# Fitting a nanobody to a YdhG-like protein

The surface this nanobody covers is a mostly helical patch on a YdhG-like domain-containing protein from Roseobacteraceae, where small and hydrophobic side chains lie among polar and acidic ones.

Target sequence: MEHAPAPLLALIAKWSGPAQQGLWACRAIFHDVAGAAGIGDLDESLKWGQPSWRPIKLRTGSTLRVSWDSGDPDHLPLFVDCKTDLASRMRSLYPDLPQNDGRRCLAVDLTQPLPEQAIAHLAQMTFCYHLKTASVG

Starting nanobody: EVQLVESGGGLVQPGGSLRLSCAASGFLSFAFHMSWVRQAPGKGLEWVATIQPFEDETDYVDSVKGRFTISRDNAKKSLYLQMNSLRAEDTAVYYCARVNLASGAIDYRGQGTLVTVSS

The predicted pose of the binder on its target:
């Protein structure tokens, strides 16, 4: 959680222990994926009071948001732009992830080991969303 | 910190097989293009095989196609090279490598493991 913006730190401090750990683990994955994809740094901010990440470099990718609410304490929702096909693609690729509406939302089960590959795959697709499709062998 | 540790090299007769392993730590190896490269005595580095992130598509230099197989185990954070039908020309130090997609170059590699194919 080093170098996180102060508003993000203040918000996350109010979440349950497992939700905080899940958020920080996702954040680490998001930055690792941006590095692996060679797209530069991520902008970290709050959008509608929710932690949000997107590439700083223009015309690179879409926004990924993470939320948590004590009313559903065991899930960590991830949100993508509803104009993208990201939620739909994730439902096909990772059908075991909970609460995927095929439009804008899916979740991580905080009672299970973090699904690092699924989170990293979503982050790669989201942050590279506007890049031309590389020739995927 | 990023670490790549190769193992499994040794002395083998022509026509034999070896399986090389690479333990990756300090990064999400499945999110990167990962490669095997080799350096024969007195020669430069030669690319051998690459596995792509997530979808695991593979590619090989022509001289090893049909004999070598790159694979990975994401749960163990390990990369493998199965080498069959080995030839004297395959004698080299083999390195596990991470590709920097921005530059197209290798940004990390291990210390290597020696494969000697000899009678």
């Amino acid at each position: 959680m080093e170098h996180a913006p102060a508003p993000l730190l203040a918000l996350i401090a109010k979440w349950s222990g497992p939700a905080q750990q899940g958020l920080w683990a996702c954040r680490a994955i998001f930055h690792d994926v941006a590095g692996a994809a060679g797209i530069g740094d991520l902008d970290e901010s709050l959008k509608w009071g929710q932690p949000s990440w997107r590439p700083i470099k223009l015309r690179t990718g879409s926004t990924l948001r993470v939320s948590w609410d004590s009313g559903d304490p065991d899930h960590l929702p991830l949100f993508v732009d509803c104009k993208t096909d990201l939620a739909s693609r994730m439902r096909s690729l990772y059908p075991d992830l909970p609460q995927n509406d095929g439009r804008r939302c899916l979740a991580v089960d905080l009672t299970q080991p973090l699904p690092e590959q699924a989170i990293a795959h979503l982050a790669q697709m989201t942050f590279c969303y506007h890049l031309k499709t590389a020739s995927v062998g | 910190e990023v670490q790549l540790v190769e193992s499994g090299g040794g002395l083998v007769q022509p026509g034999g097989s070896l399986r090389l392993s690479c333990a990756a730590s300090g990064f999400l190896s499945f999110a990167f293009h990962m490669s095997w490269v080799r350096q024969a005595p007195g020669k430069g580095l030669e690319w051998v095989a690459t596995i792509q992130p997530f979808e695991d598509e593979t590619d090989y230099v022509d001289s090893v196609k049909g004999r070598f197989t790159i694979s990975r185990d994401n749960a163990k954070k390990s990369l493998y090279l199965q080498m069959n039908s080995l030839r004297a020309e395959d004698t080299a130090v083999y390195y596990c490598a991470r590709v920097n997609l921005a530059s197209g170059a290798i940004d990390y590699r291990g210390q290597g493991t020696l494969v000697t194919v000899s009678s």

Every structure and outcome here is a computer prediction, not a measurement. Each mutant is made from and compared with the template, the best design so far. All mutations are in the binder, whose binding loops are CDR1, CDR2 and CDR3.

## 1. L28->R and Q52->E

Which way does predicted binding move with L28->R and Q52->E?

Sharply downward. In the template, L28 in CDR1 rests against target I29, and Q52 in CDR2 grazes target S135. The mutant has no reliable placement on the target, so contacts cannot show which new charge is responsible.

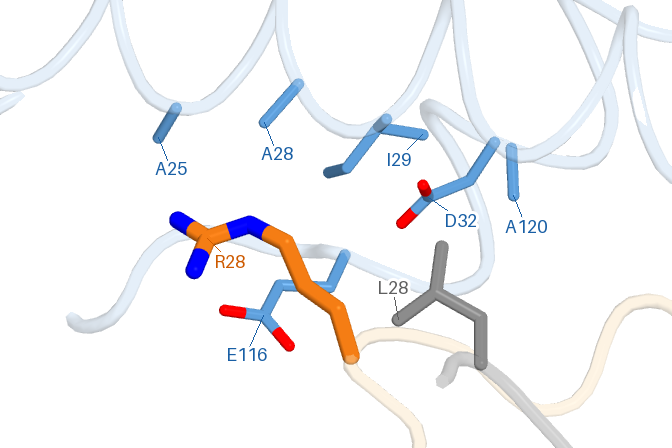
L28->R is shown near target I29, D32 and E116, with the old side chain gray, the new one orange and target residues blue. In every panel, a dashed line is a polar contact in that particular model; the text counts only contacts that most of the models share.

## 2. F32->L and Q52->M

What do F32->L and Q52->M do to binding?

They are predicted to impair it severely. F32 in CDR1 lies against target A36 in the template, while the mutant finds no convincing fit. Losing the ring may matter, but Q52 changes too.

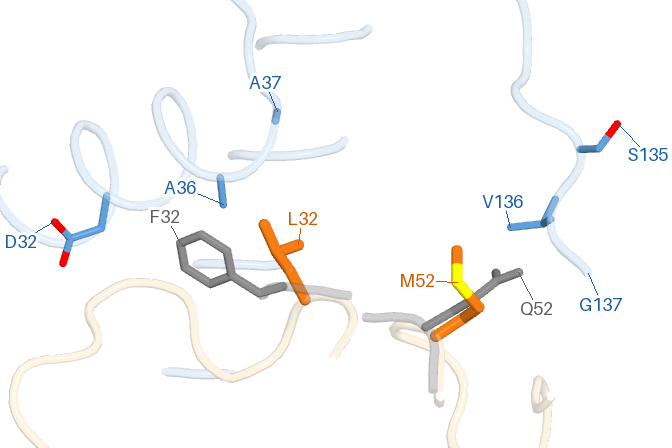
F32->L and Q52->M are overlaid on the template's pose, near target A36 and S135.

## 3. L28->I and F32->L

Does predicted binding go down after L28->I and F32->L?

Yes, a long way. The original CDR1 residues meet target I29 and A36, but the mutant cannot be placed with confidence. Both replacements are hydrophobic, which suggests that shape matters as well as greasiness.

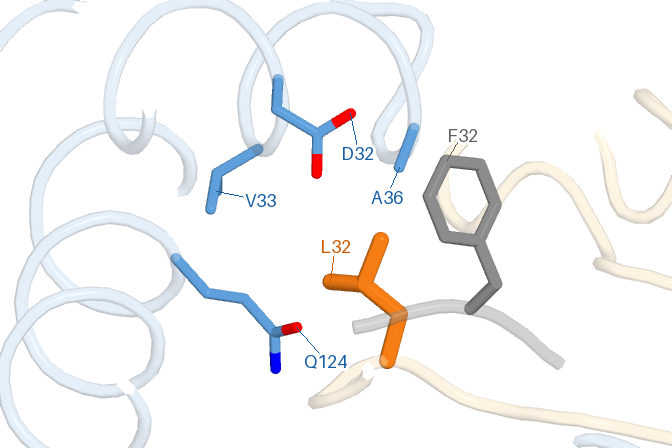
F32->L is shown with target D32, V33, A36 and Q124.

## 4. A31->I and L101->Q

Will the target be bound less tightly after A31->I and L101->Q?

No, more tightly, by prediction. In CDR1, A31 only brushes target A36, whereas isoleucine nestles against D32, V33 and A36. In CDR3, L101 skims target A36 and A37, whereas glutamine settles onto A37. Fuller coverage of this helix probably helps, though neither mutation is tested alone here. This mutant becomes the template.

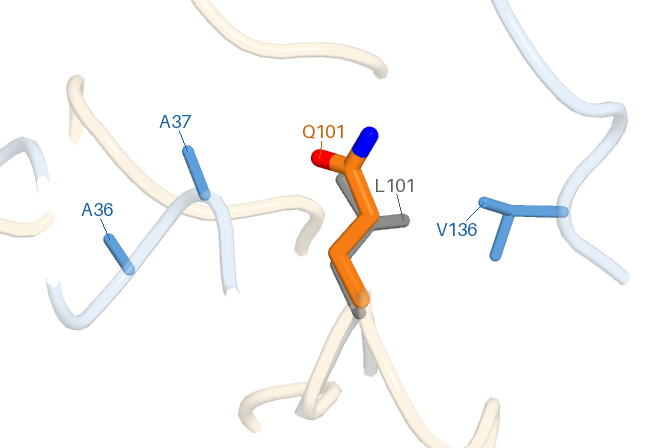
L101->Q is shown with target A36, A37 and V136.

## 5. I31->A and A102->L

In which direction do I31->A and A102->L send binding?

Downward: predicted binding deteriorates. Alanine keeps only faint contact with target V33 and A36, while leucine in CDR3 presses on target G38, which A102 merely grazes. The loss at position 31 seems to outweigh anything gained at 102.

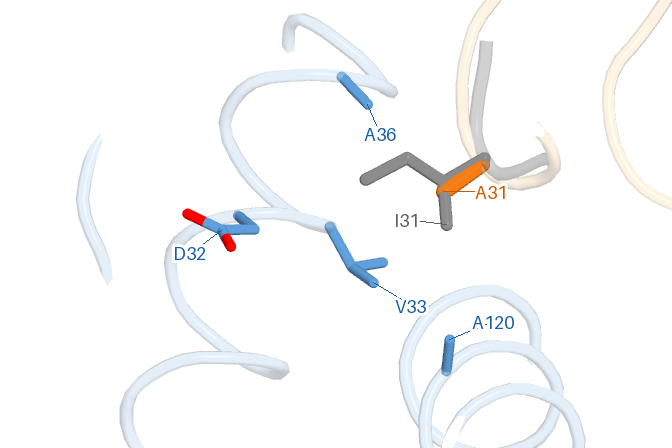
I31->A is shown with target D32, V33 and A36.

## 6. I31->K

How does I31->K affect binding?

It greatly impairs predicted binding. Isoleucine's fit against target D32, V33 and A36 gives way to no dependable pose at all. Although target D32 is acidic, this spot probably suits a branched hydrophobic side chain better than a long, charged one.

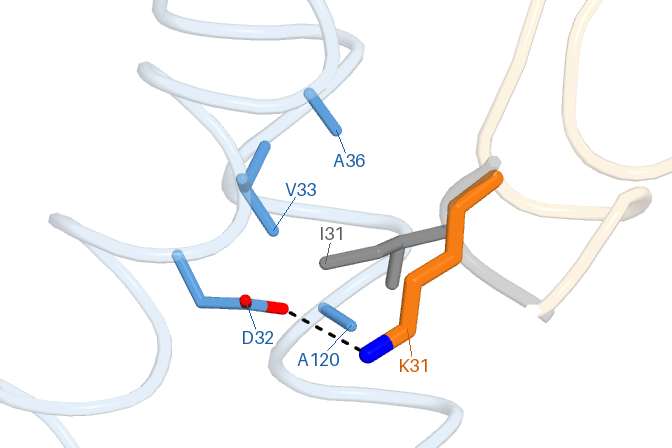
I31->K is shown with target D32, V33, A36 and A120.

## 7. H33->G and F54->L

After H33->G and F54->L, does modelled binding fall?

Yes, steeply. In the template, H33 in CDR1 leans on target V136, and F54 in CDR2 spans target A120, H121 and Q124. No trustworthy pose emerges for the mutant. Both mutations remove a ring, and either loss could leave too little surface for packing.

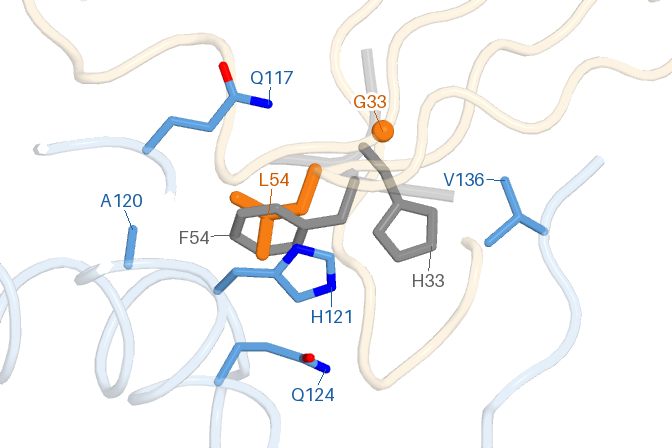
F54->L and H33->G are shown with target A120, H121, Q124 and V136.

## 8. I31->G and F32->L

Is a looser hold on the target expected with I31->G and F32->L?

Yes, far looser. These CDR1 neighbours together cover target D32, V33 and A36, and without them the binder has no clear placement. Glycine removes a side chain and may loosen the loop. Every mutant carrying F32->L so far fares badly, though always alongside another mutation.

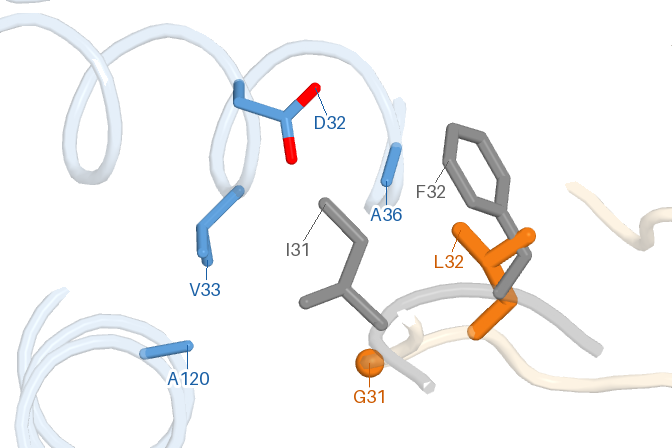
I31->G and F32->L are shown with target D32, V33 and A36.

## 9. H33->W and Q101->F

Which way does binding shift with H33->W and Q101->F?

Downward, in the prediction. Tryptophan keeps histidine's contact with target V136, and phenylalanine keeps glutamine's with target A37 while adding A134. The contacts do not explain the decline, and touching more of the target is evidently no guarantee of improvement.

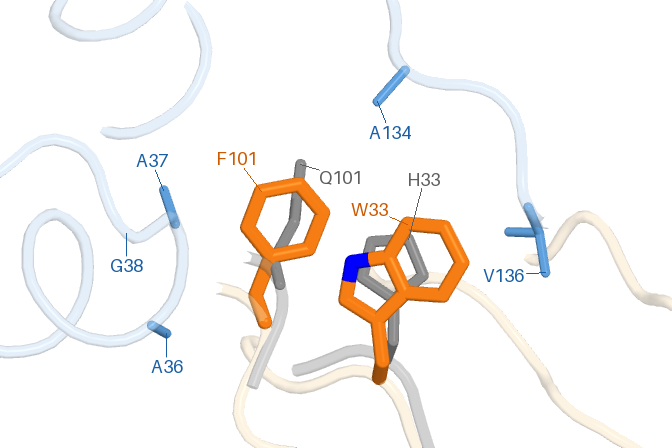
Q101->F and H33->W are shown with target A37, A134 and V136.

## 10. T50->M and Q101->W

What is the effect of T50->M and Q101->W?

They impair computed binding. Position 50 in CDR2 makes no lasting target contact before or after, and position 101 stays against target A37. A bulky aromatic may sit awkwardly at 101, as the previous mutant also suggests, but an indirect effect of M50 is possible.

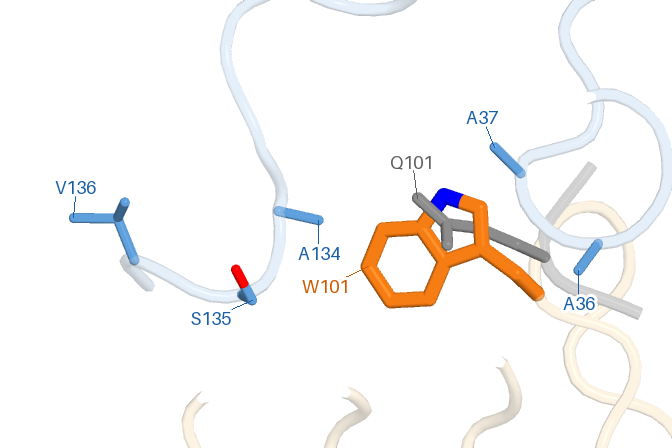
Q101->W is shown with target A36, A37 and A134.

## 11. L28->R and F32->Y

Does predicted binding drop after L28->R and F32->Y?

No, it rises instead. In the current template, L28 only skims target I29, D32 and E116. Arginine lies against I29 and forms salt bridges with D32 and E116, matching its long stem and positive tip to a hydrophobic spot flanked by acids. Tyrosine keeps a ring on target A36, and binder F30 gains contact with target A120.

The salt bridges are a plausible cause, though neither mutation is isolated. L28->R also appears in the first mutant, so that setback may reflect Q52->E or the different template. Both L28->R and F32->Y are carried forward.

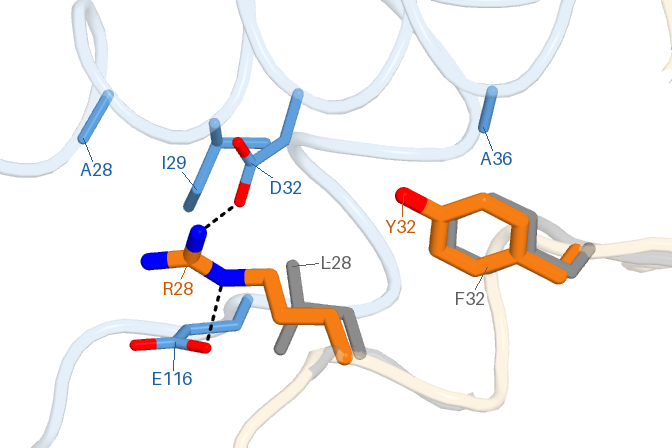
L28->R and F32->Y are shown with target I29, D32, A36 and E116.

## 12. R28->Y and Y32->Q

Will the target be held less tightly after R28->Y and Y32->Q?

Yes, much less tightly in the model, with no credible pose. Tyrosine cannot reproduce arginine's salt bridges to target D32 and E116, and glutamine offers no ring to target A36. Either loss could account for the result.

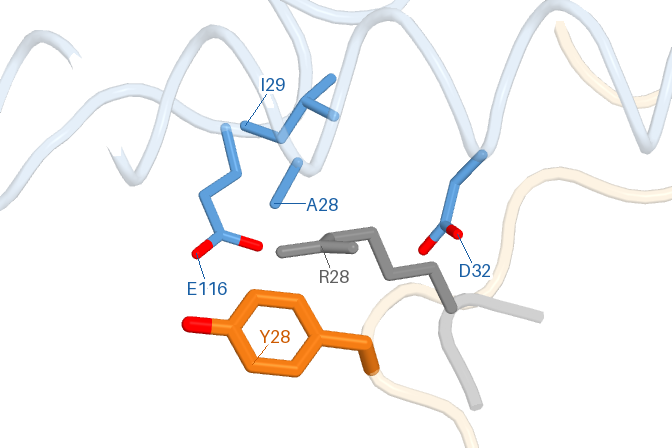
R28->Y is overlaid on the template's pose, near target I29, D32 and E116.

## 13. I31->A

In which direction does I31->A alone move binding?

Downward: modelled binding weakens. Close packing against target D32, V33 and A36 dwindles to a light touch on A36. The pose shifts and binder F54 picks up target Q117, without making up the difference. This single mutation shows that isoleucine itself contributes, probably by filling space that alanine leaves empty.

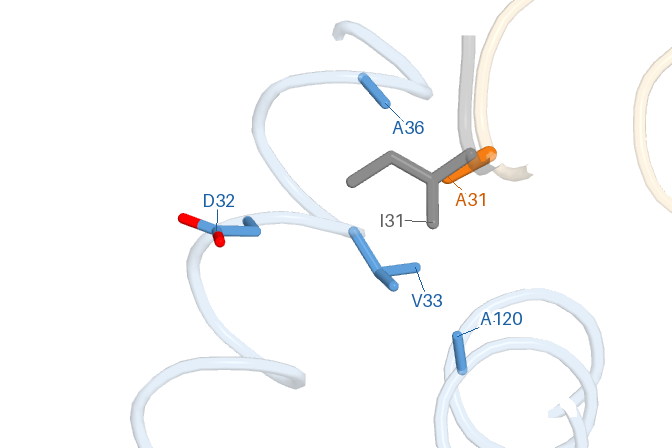
I31->A is shown with target D32, V33, A36 and A120.

## 14. Q101->M and A102->L

What do Q101->M and A102->L mean for binding?

They are predicted to improve it. In the template, Q101 rests on target A37 and A102 on target G38. In the mutant's shifted pose, M101 lies against target A37 and C128 and forms a backbone-to-backbone hydrogen bond with A36, while L102 forms one with target A37. Binder E55 also gains packing against target H121.

Because these bonds use main-chain atoms, the new side chains probably help by repositioning CDR3. Their separate contributions are unknown, and both join the template.

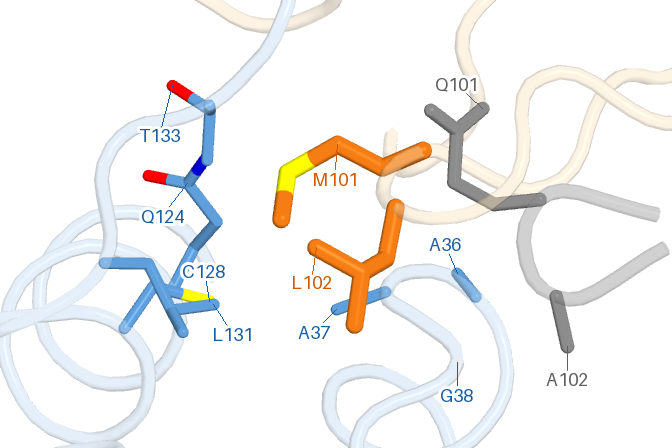
Q101->M and A102->L are shown with target A36, A37, G38 and C128.

## 15. N100->I

Does computed binding go down with N100->I?

No, it goes up. Both asparagine and isoleucine at this CDR3 position make only glancing contact with target G35, A36, A37 and G38, so the contacts do not explain the gain. Isoleucine might steady the loop or be easier to shield from water. The mutation is kept.

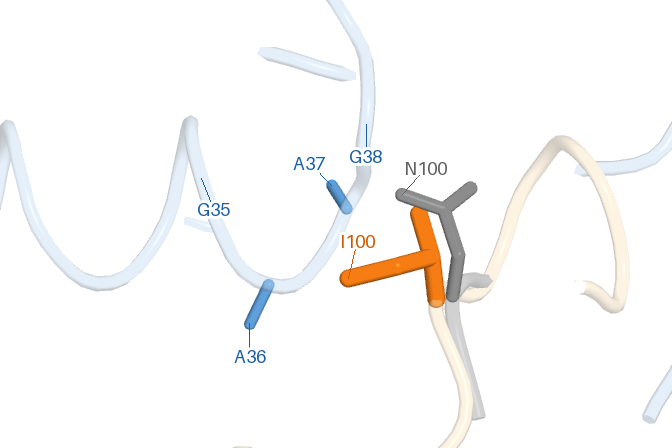
N100->I is shown with target G35, A36, A37 and G38.

## What this target wants from a binder

The best design combines L28->R, A31->I, F32->Y, N100->I, L101->M and A102->L. Its predicted binding is far better than the starting nanobody's, and its interface is modelled with confidence.

Final nanobody: EVQLVESGGGLVQPGGSLRLSCAASGFRSFIYHMSWVRQAPGKGLEWVATIQPFEDETDYVDSVKGRFTISRDNAKKSLYLQMNSLRAEDTAVYYCARVIMLSGAIDYRGQGTLVTVSS

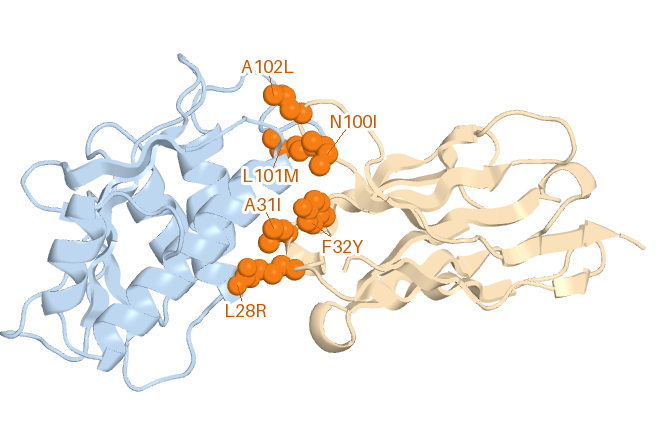
The whole final complex is shown with the target pale blue, the binder pale orange and side chains that differ from the start as orange spheres.

In CDR1, the predictions favor arginine at 28 to reach target D32 and E116, a branched hydrophobic residue at 31 against target D32, V33 and A36, and an aromatic ring at 32 over target A36. The evidence is cleanest for position 31. Binder F30, F54 and E55 remain from the start and cover the target helix that carries E116, Q117, A120, H121 and Q124.

In CDR3, the predictions favor nonaromatic hydrophobic residues at 100 to 102, with the backbone placed to hydrogen-bond to target A36 and A37.

They disfavor a small residue or lysine at binder position 31. Less certainly, since the mutations come in pairs, they also disfavor removing the rings at 32, 33 and 54, replacing Q52, or putting a bulky aromatic at 101.